The target is the single-stranded DNA-binding protein from Microvirga, possibly just one domain of it.

Target sequence: MAPQHTFVISGTLNEQTSQNSVSLMGTIVLEGVTFEVRTQQKVARDRKRYQAVSGRSAAGEVLKGAIFTFVLTDADKTAKRPCFKGKLNRGSKVYHIAGWYNSTPDGEVIRVGENKRKATPASDERACPPTAQMGA

Starting binder, a 90-residue minibinder: NPPPLTPEESFDRMMDKMSHFSKNYYGYLQRLMRRQGFSESRFLRIYERLYDPLLEFFANEEPGAQELIKDFAEGQGVDMSGFDFAAAEQ

In silico complex, binder last:
């Protein structure tokens, strides 16, 4: 039997490289609504970098947000540390998200889940398990 | 002088400000525009176009985000004279 409750946040993103810029494309599911999303790298003052998120549902609902990406070592990936964290706005609602690299037969993807904050500030924040692994 | 924020801390700060905007202004701006005859589709377009410049404003630590919101919406034809920023934070 699968888990008895519906997961709030899931999704799958792929990295895309175009004109020396990396972006993410795919889907994010929020409370059962699927948004097709893509990101665009932004560089702010003092060389601050983030990925601006834009998405739309089939019904035309708008999703906006931003993510901060981490550069992971192989040890970080083995420890299942997130490769990004961020926040999304669906209207006035705020969703805290994170992503994790996951291997598939067709290559590496990024699974999206909830980013659950901890009291410890040292980037040890834990987030919801990747959606695919919850089914196991 | 306090030490500069790390890149991650700076991101967190800009997103906290953006979350405040989403909680306090989205519904108020939506209702203001509806009263002026703007369609929901037109509101969503304006919201979508405002989001990234406002986020960049916070990323650059600029003051005066309320003026940015007002100036942008007025540039799109919205009458912002009735928009009460203090009431939007209620």
């Amino acid at each position: 039997m699968a888990p008895q409750h519906t997961f709030v946040i899931s999704g799958t993103l792929n990295e895309q490289t175009s004109q020396n810029s990396v972006s993410l494309m795919g889907t994010i599911v929020l409370e059962g609504v699927t948004f097709e999303v893509r990101t665009q790298q932004k560089v702010a003052r003092d060389r601050k970098r983030y990925q601006a998120v834009s998405g739309r549902s089939a019904a035309g609902e708008v999703l906006k947000g931003a993510i901060f990406t981490f550069v992971l070592t192989d040890a970080d990936k083995t420890a299942k540390r997130p490769c990004f964290k961020g926040k999304l706005n669906r209207g006035s609602k705020v969703y805290h998200i994170a992503g994790w690299y996951n291997s598939t037969p067709d290559g590496e993807v990024i699974r999206v889940g909830e980013n659950k904050r901890k009291a410890t500030p040292a980037s040890d924040e834990r987030a919801c398990p990747p959606t695919a692994q919850m089914g196991a | 002088n306090p030490p500069p924020l790390t890149p991650e801390e700076s991101f967190d700060r800009m997103m906290d400000k953006m979350s405040h905007f989403s909680k306090n202004y989205y519904g108020y701006l939506q209702r203001l525009m509806r009263r002026q005859g703007f369609s929901e589709s037109r509101f969503l377009r304006i919201y979508e176009r405002l989001y990234d410049p406002l986020l960049e404003f916070f990323a650059n630590e600029e003051p005066g985000a309320q003026e940015l919101i007002k100036d942008f919406a007025e540039g799109q034809g919205v009458d912002m004279s009735g928009f009460d920023f203090a009431a939007a934070e209620q």

However plausible they seem, all structures and binding effects here are computed, not measured.

## Mutant 1

Problem: What is the predicted effect of the binder substitution Glu56Met on binding?

Solution: Negative, and strongly so. In binder helix 2, Glu56 only grazes target Tyr50, and methionine finds no lasting contact. Nearby, binder Ala59 and Asn60 lose backbone hydrogen bonds to target Lys48 and Arg45, although new bonds form at Asn60 and Met15. An acid may suit this basic part of the target better than a hydrophobic chain. The starting design remains the incumbent, the best so far.

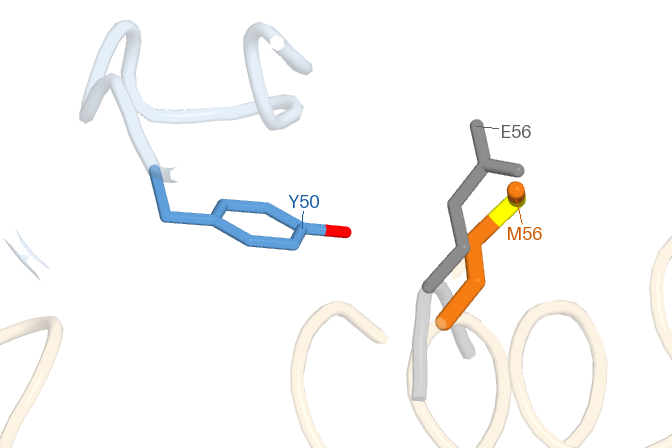
Glu56Met near target Tyr50, with the old side chain gray, the new one orange and target residues blue. Each close-up shows one of several predicted models, with close polar atoms joined by dashes; the discussion ignores those that don't recur across predictions.

## Mutant 2

Problem: Describe the change in predicted affinity from Phe11Met with Tyr51Arg.

Solution: Predicted affinity falls sharply. In the incumbent, Phe11 of helix 1 nestles among target Tyr50, Ala66, Ile67, Phe68 and Gly86. Tyr51 of helix 2 lies against target Lys64, Gly65 and Asn89, hydrogen-bonding to the last. The mutant cannot be placed reliably on the target. Removing two well-packed rings is a likely cause, but their shares cannot be separated.

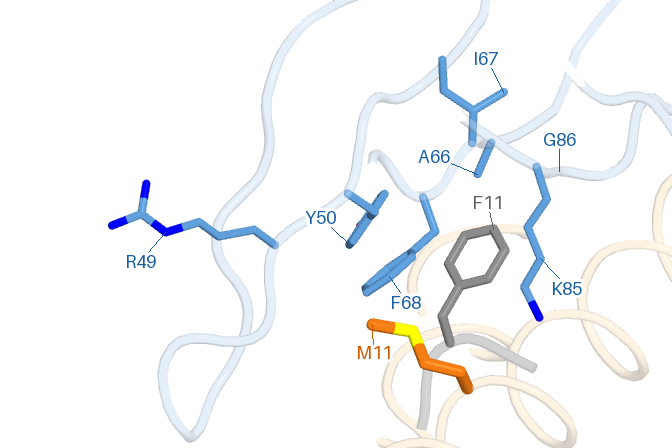
Phe11Met, laid onto the earlier pose, among target residues including Tyr50, Ala66, Ile67 and Phe68.

## Mutant 3

Problem: How would Ser19Phe with Tyr51Glu change the modelled interaction?

Solution: It would weaken it greatly. Binder Ser19, in helix 1, only brushes target Lys87 and Val94, and again no trustworthy binding arrangement emerges. Phenylalanine may crowd that spot, or glutamate may fail to replace the packing of the Tyr51 ring. Neither substitution is carried forward.

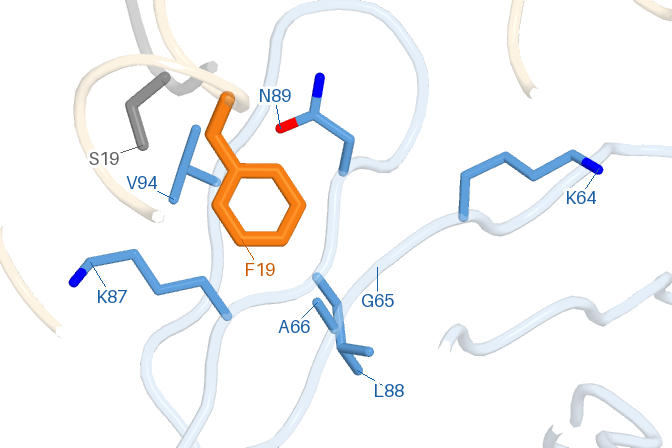
Ser19Phe with nearby target residues including Lys87, Asn89 and Val94.

## Mutant 4

Problem: Should I expect Pro7Asp to boost binding?

Solution: No, expect about the same predicted binding. Near the start of binder helix 1, aspartate rests against target Phe68 just as proline does, so this contact seems not to need the proline ring. Binder Ala59 loses its backbone hydrogen bond to target Lys48, at no evident cost. The incumbent keeps Pro7.

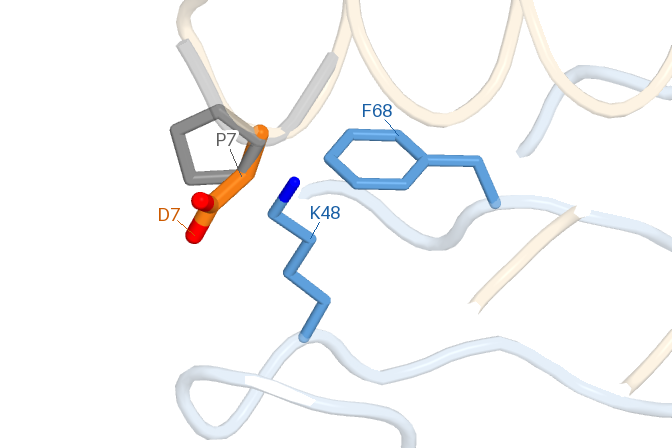
Pro7Asp with target Lys48 and Phe68.

## Mutant 5

Problem: How do Lys23Gln and Leu55Gln together affect predicted binding?

Solution: Positive. In helix 1, Lys23 has no stable partner, whereas Gln23 meets target Val94. In helix 2, Gln55 retains leucine's contact with target Tyr50, and its amide adds a hydrogen bond to the backbone of target Gly65. Binder Met15, Ser19 and Ser22 gain packing against target Gly65, Val94 and Asn89, respectively, while the contacts from binder Tyr26 to target Ser92 and binder Glu61 to target Lys48 disappear. Either glutamine could be responsible for the gain. Both enter the new incumbent.

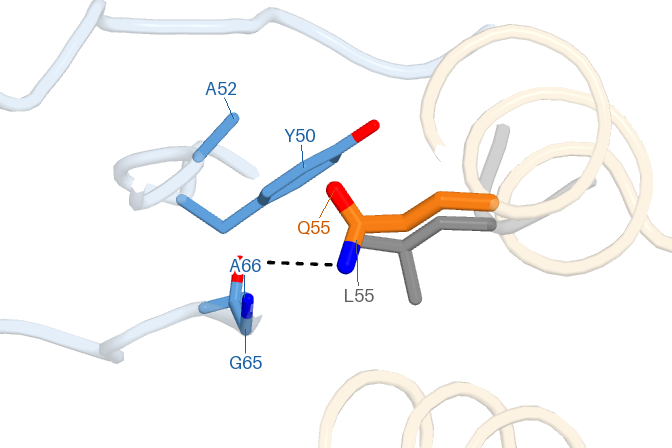
Leu55Gln with target Tyr50, Ala52, Gly65 and Ala66.

## Mutant 6

Problem: What does Glu56Tyr do to predicted affinity?

Solution: Predicted affinity drops steeply. In the current incumbent, binder Glu56 forms a salt bridge with target Lys42. Tyrosine gives that up for a glancing touch on target Tyr50. Like methionine, it is uncharged, which strengthens the inference that this position favors an acid. Glu56 stays.

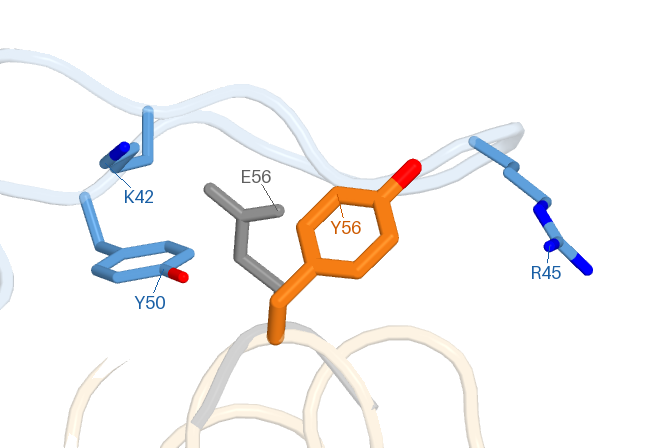
Glu56Tyr with target Lys42, Arg45 and Tyr50.

## Mutant 7

Problem: How would Tyr26Ser change the predicted interaction with the target?

Solution: It would weaken it. From binder helix 1, Tyr26 reaches Gly91 in a target loop, a gap that serine seems too short to span. Binder Phe11, Met15 and Ser19 also each lose a contact, and new packing at binder Pro7, Ser10 and Met14 apparently does not compensate. Tyr26 stays.

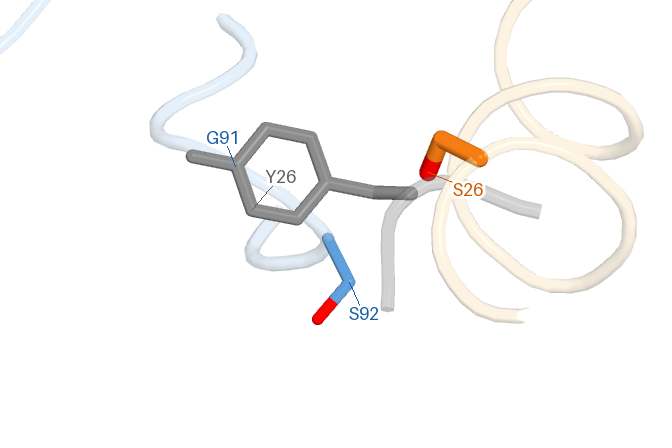
Tyr26Ser with target Gly91 and Ser92.

## Mutant 8

Problem: Is Gln23Tyr likely to boost binding?

Solution: No, a large decline is predicted. Binder Gln23 sits against target Val94, but tyrosine only skims target Ser92. The packing that binder Met15, Ser19 and Ser22 gained in mutant 5 vanishes too. A rigid ring here may keep this stretch of helix 1 from settling onto the target. Gln23 stays.

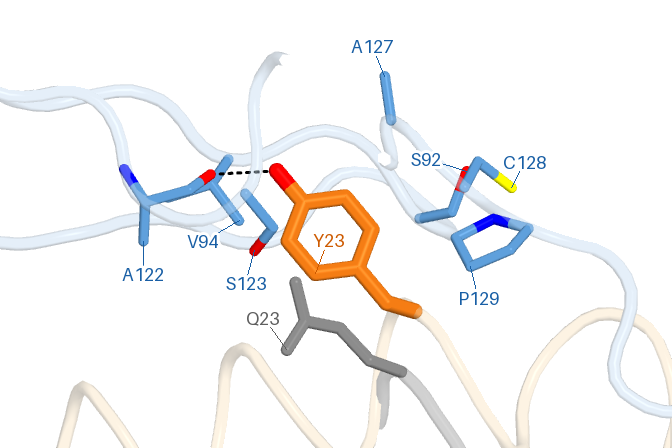
Gln23Tyr with nearby target residues including Ser92 and Val94.

## Mutant 9

Problem: What is the computed effect of Asn60Ser on binding?

Solution: Negative. At the end of binder helix 2, Asn60 leans on target Arg45 and makes two hydrogen bonds with it, one through each partner's backbone. Serine makes only faint contact with target Ala44, Arg45 and Lys48. It is polar too, but probably lacks the reach of the amide. Asn60 stays.

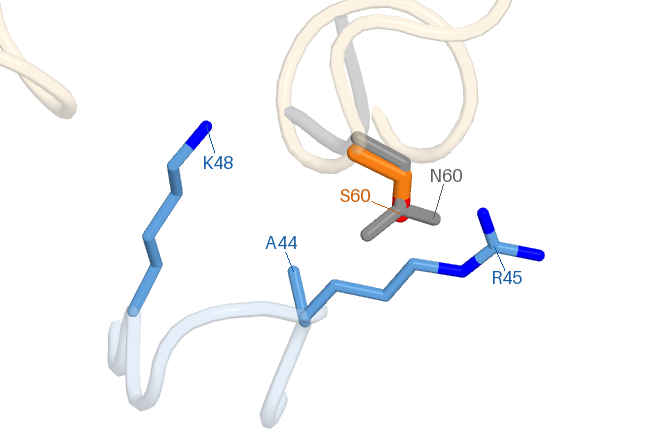
Asn60Ser with target Ala44, Arg45 and Lys48.

## Mutant 10

Problem: Describe how predicted affinity responds to Ser10Ala with Tyr51Trp.

Solution: Predicted affinity falls. In helix 1, Ala10 still touches target Lys48 but lacks serine's hydroxyl for a hydrogen bond. Trp51 keeps contact with target Lys64 and Asn89, yet loses both the Gly65 contact and the hydrogen bond to Asn89. An aromatic ring alone may not suffice at position 51, though the paired change leaves that uncertain. The incumbent stands.

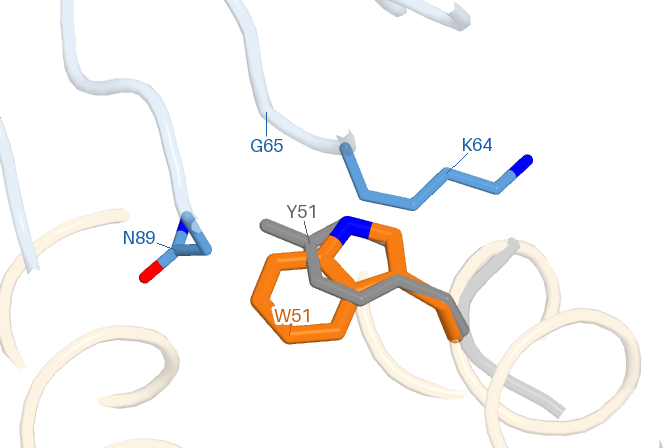
Tyr51Trp with target Lys64, Gly65 and Asn89.

## Mutant 11

Problem: How would Gln23Asp with Gln55Leu alter the modelled interaction?

Solution: It would weaken it. Asp23 loses hold of target Val94. Leu55 touches target Ala66 instead of Tyr50 and cannot hydrogen-bond to the Gly65 backbone. The extra packing at binder Met15, Ser19 and Ser22 goes, although binder Ser19 and Tyr47 gain hydrogen bonds. This supports the glutamine pair without showing which matters more, and both stay.

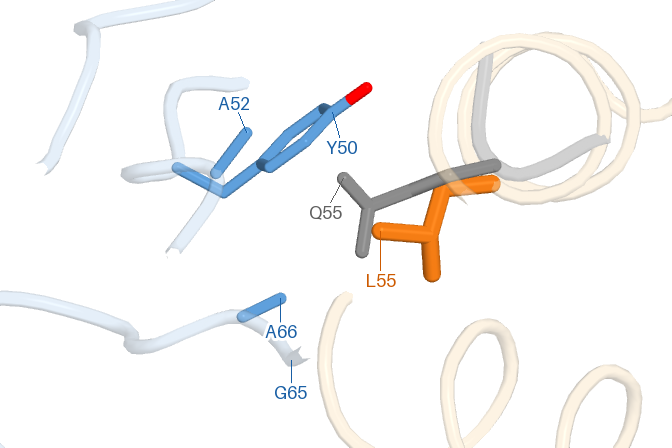
Gln55Leu with target Tyr50, Ala52, Gly65 and Ala66.

## Mutant 12

Problem: Should I expect a boost from Phe11Ile with Glu62Asp?

Solution: No, predicted binding declines sharply. The binder shifts on the target, and Ile11 reaches only target Phe68 and Phe70, abandoning most of phenylalanine's partners. In the loop after binder helix 2, the shorter Asp62 loses glutamate's salt bridge to target Arg45. A branched side chain may fill the Phe11 site poorly, but either loss could contribute. Neither substitution is kept.

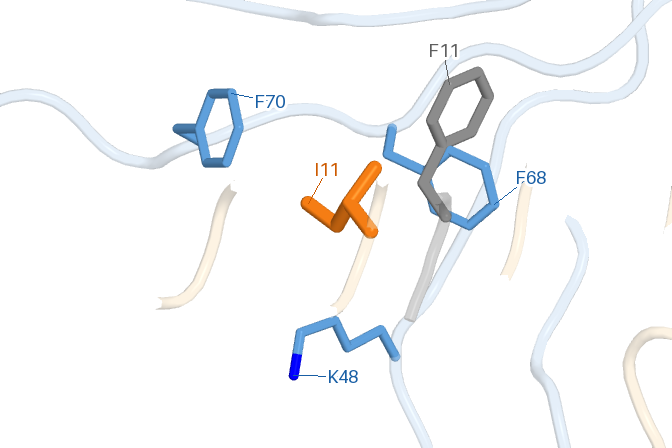
Phe11Ile, with the old binder laid onto the new pose, beside target Lys48, Phe68 and Phe70.

## Mutant 13

Problem: What is the expected effect of Asp52Glu on binding?

Solution: Negative. In binder helix 2, glutamate preserves aspartate's salt bridge to target Lys64 and adds a hydrogen bond to target Ser54. These contacts do not explain the decline, though a longer, more flexible chain may cost more to hold in place. Asp52 stays.

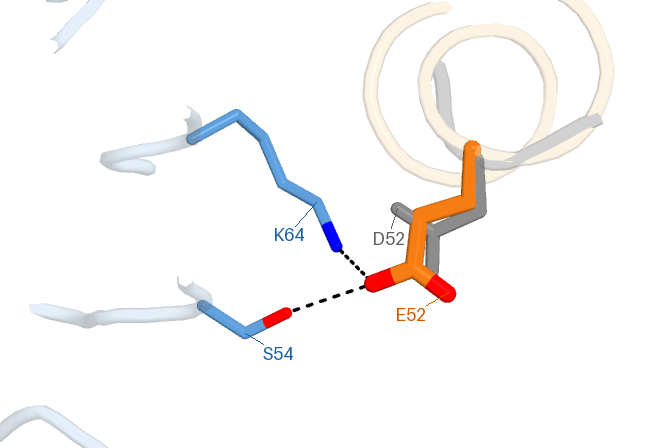
Asp52Glu with target Ser54 and Lys64.

## Mutant 14

Problem: Describe the change in predicted affinity from Asp12Glu with Met14Tyr.

Solution: Predicted affinity falls. Both positions lie in helix 1. Glu12 forms salt bridges with target Lys85 and Lys87, where aspartate reaches only Lys85, and Tyr14 meets target Tyr50 as methionine does. Elsewhere, target Lys48 trades a hydrogen bond from binder Ala59 for a salt bridge with binder Glu61. The contacts offer no clear cause, and the incumbent stands.

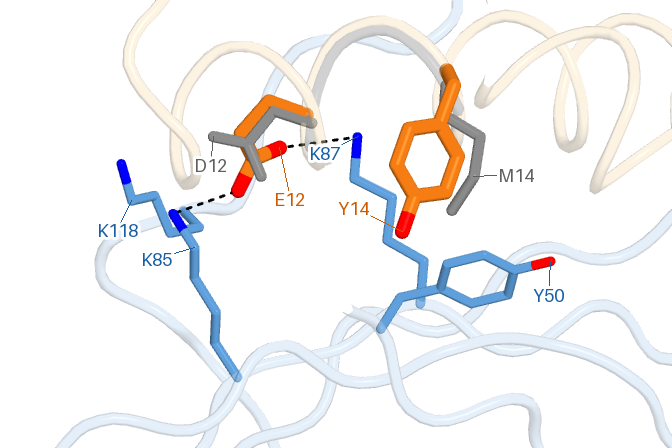
Asp12Glu and Met14Tyr, with the old binder laid onto the new pose, near target Tyr50, Lys85, Lys87 and Lys118.

## Mutant 15

Problem: How would Phe11Met with Glu56Tyr change the predicted interaction?

Solution: It would weaken it. Met11 retains target Tyr50 and Phe68 but misses Ala66, Ile67 and Gly86, and Tyr56 again forfeits the salt bridge to target Lys42. Binder Asp12 also loses its salt bridge to target Lys85. Curiously, the decline is smaller than with Glu56Tyr alone, so the effects do not simply add, and the contacts do not say why. Neither substitution is kept.

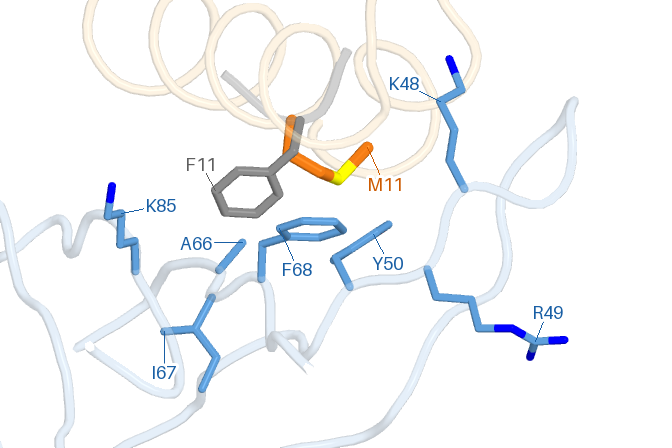
Phe11Met among target residues including Tyr50, Ala66, Ile67 and Phe68.

## Mutant 16

Problem: Should I expect Leu44Trp to boost binding?

Solution: No, a decline is predicted. In binder helix 2, Leu44 makes a hydrophobic contact with target Val62. Tryptophan instead lies against target Gly91, which binder Tyr26 no longer touches. The large ring may be displacing a useful neighbor while giving up its own partner. Leu44 stays.

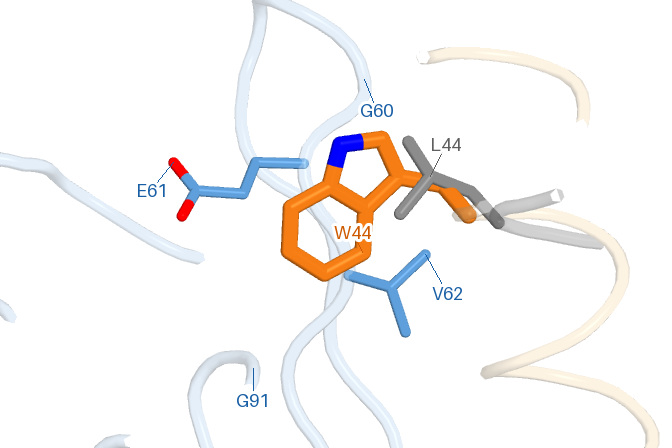
Leu44Trp with target Gly60, Glu61, Val62 and Gly91.

## Mutant 17

Problem: What does Pro53Arg do for predicted binding?

Solution: The effect is positive. Neither residue makes lasting contact with the target, but binder Glu48 gains a salt bridge to target Lys64. Proline within a helix cannot donate a backbone hydrogen bond, so replacing it may let helix 2 present its side chains better. Nothing shows that arginine in particular is needed. This mutant becomes the incumbent.

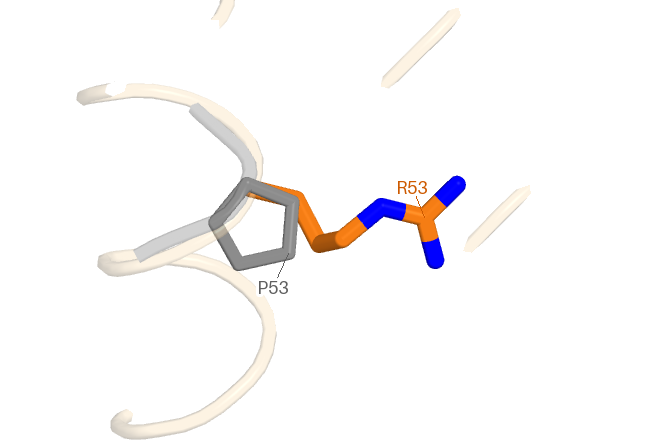
Pro53Arg, with no target residue close enough to be drawn.

## Mutant 18

Problem: Describe the change in predicted affinity resulting from Ser10Tyr.

Solution: Predicted affinity holds roughly steady. Binder Tyr10 still rests on target Lys48, but the hydrogen bonds to that lysine from position 10 and binder Ala59 are gone. They seem dispensable, unless the ring makes up for them. This hints that Tyr51Trp is the costlier substitution in mutant 10, without proving it. The incumbent keeps Ser10.

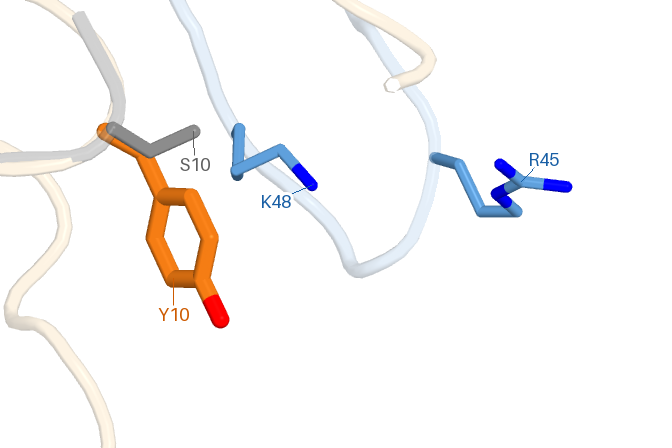
Ser10Tyr with target Arg45 and Lys48.

## The best design

The best design is mutant 17, carrying Lys23Gln, Pro53Arg and Leu55Gln. It is predicted to bind far better than the starting design, with a confidently modelled interface.

Final sequence: NPPPLTPEESFDRMMDKMSHFSQNYYGYLQRLMRRQGFSESRFLRIYERLYDRLQEFFANEEPGAQELIKDFAEGQGVDMSGFDFAAAEQ

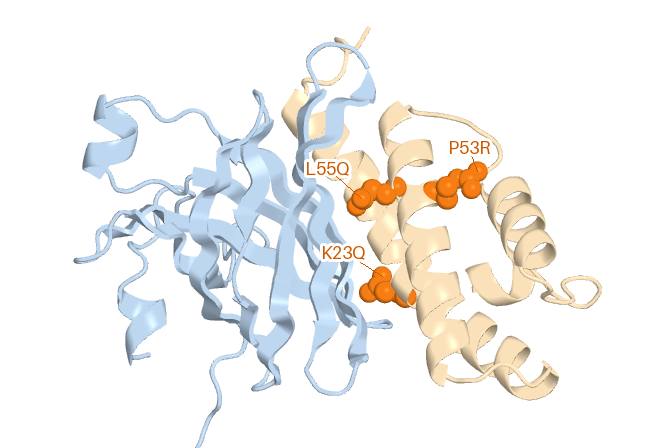
The final complex, with the target pale blue, the binder pale orange and the side chains that differ from the start as orange spheres.

## What this target wants

The predictions favor two helices lying across the target's strands, anchored by binder Phe11 near target Tyr50 and Phe68, and by binder Tyr51 near target Lys64, Gly65 and Asn89. Every mutant altering either ring fares worse, although each also carries a second substitution. Binder Met14, Met15, Tyr26 and Leu44 extend the packing.

Acids meet the target's many basic residues. Binder Glu8 and Asp12 pair with target Lys85, binder Asp16 with target Lys87, binder Glu48 with target Arg56 and Lys64, and binder Asp52 with target Lys64. The evidence for needing an acid is strongest at binder Glu56, opposite target Lys42. Amides are favored at binder positions 23, 55 and 60, the last two bonding to the target's backbone, and helix 2 does better with arginine than proline at position 53.

Binder positions 7 and 10 tolerate some change. The predictions argue against bulky rings at 23 and 44, uncharged replacements at 56, shortening 26 or 60, and lengthening Asp52, even when the longer side chain adds a contact.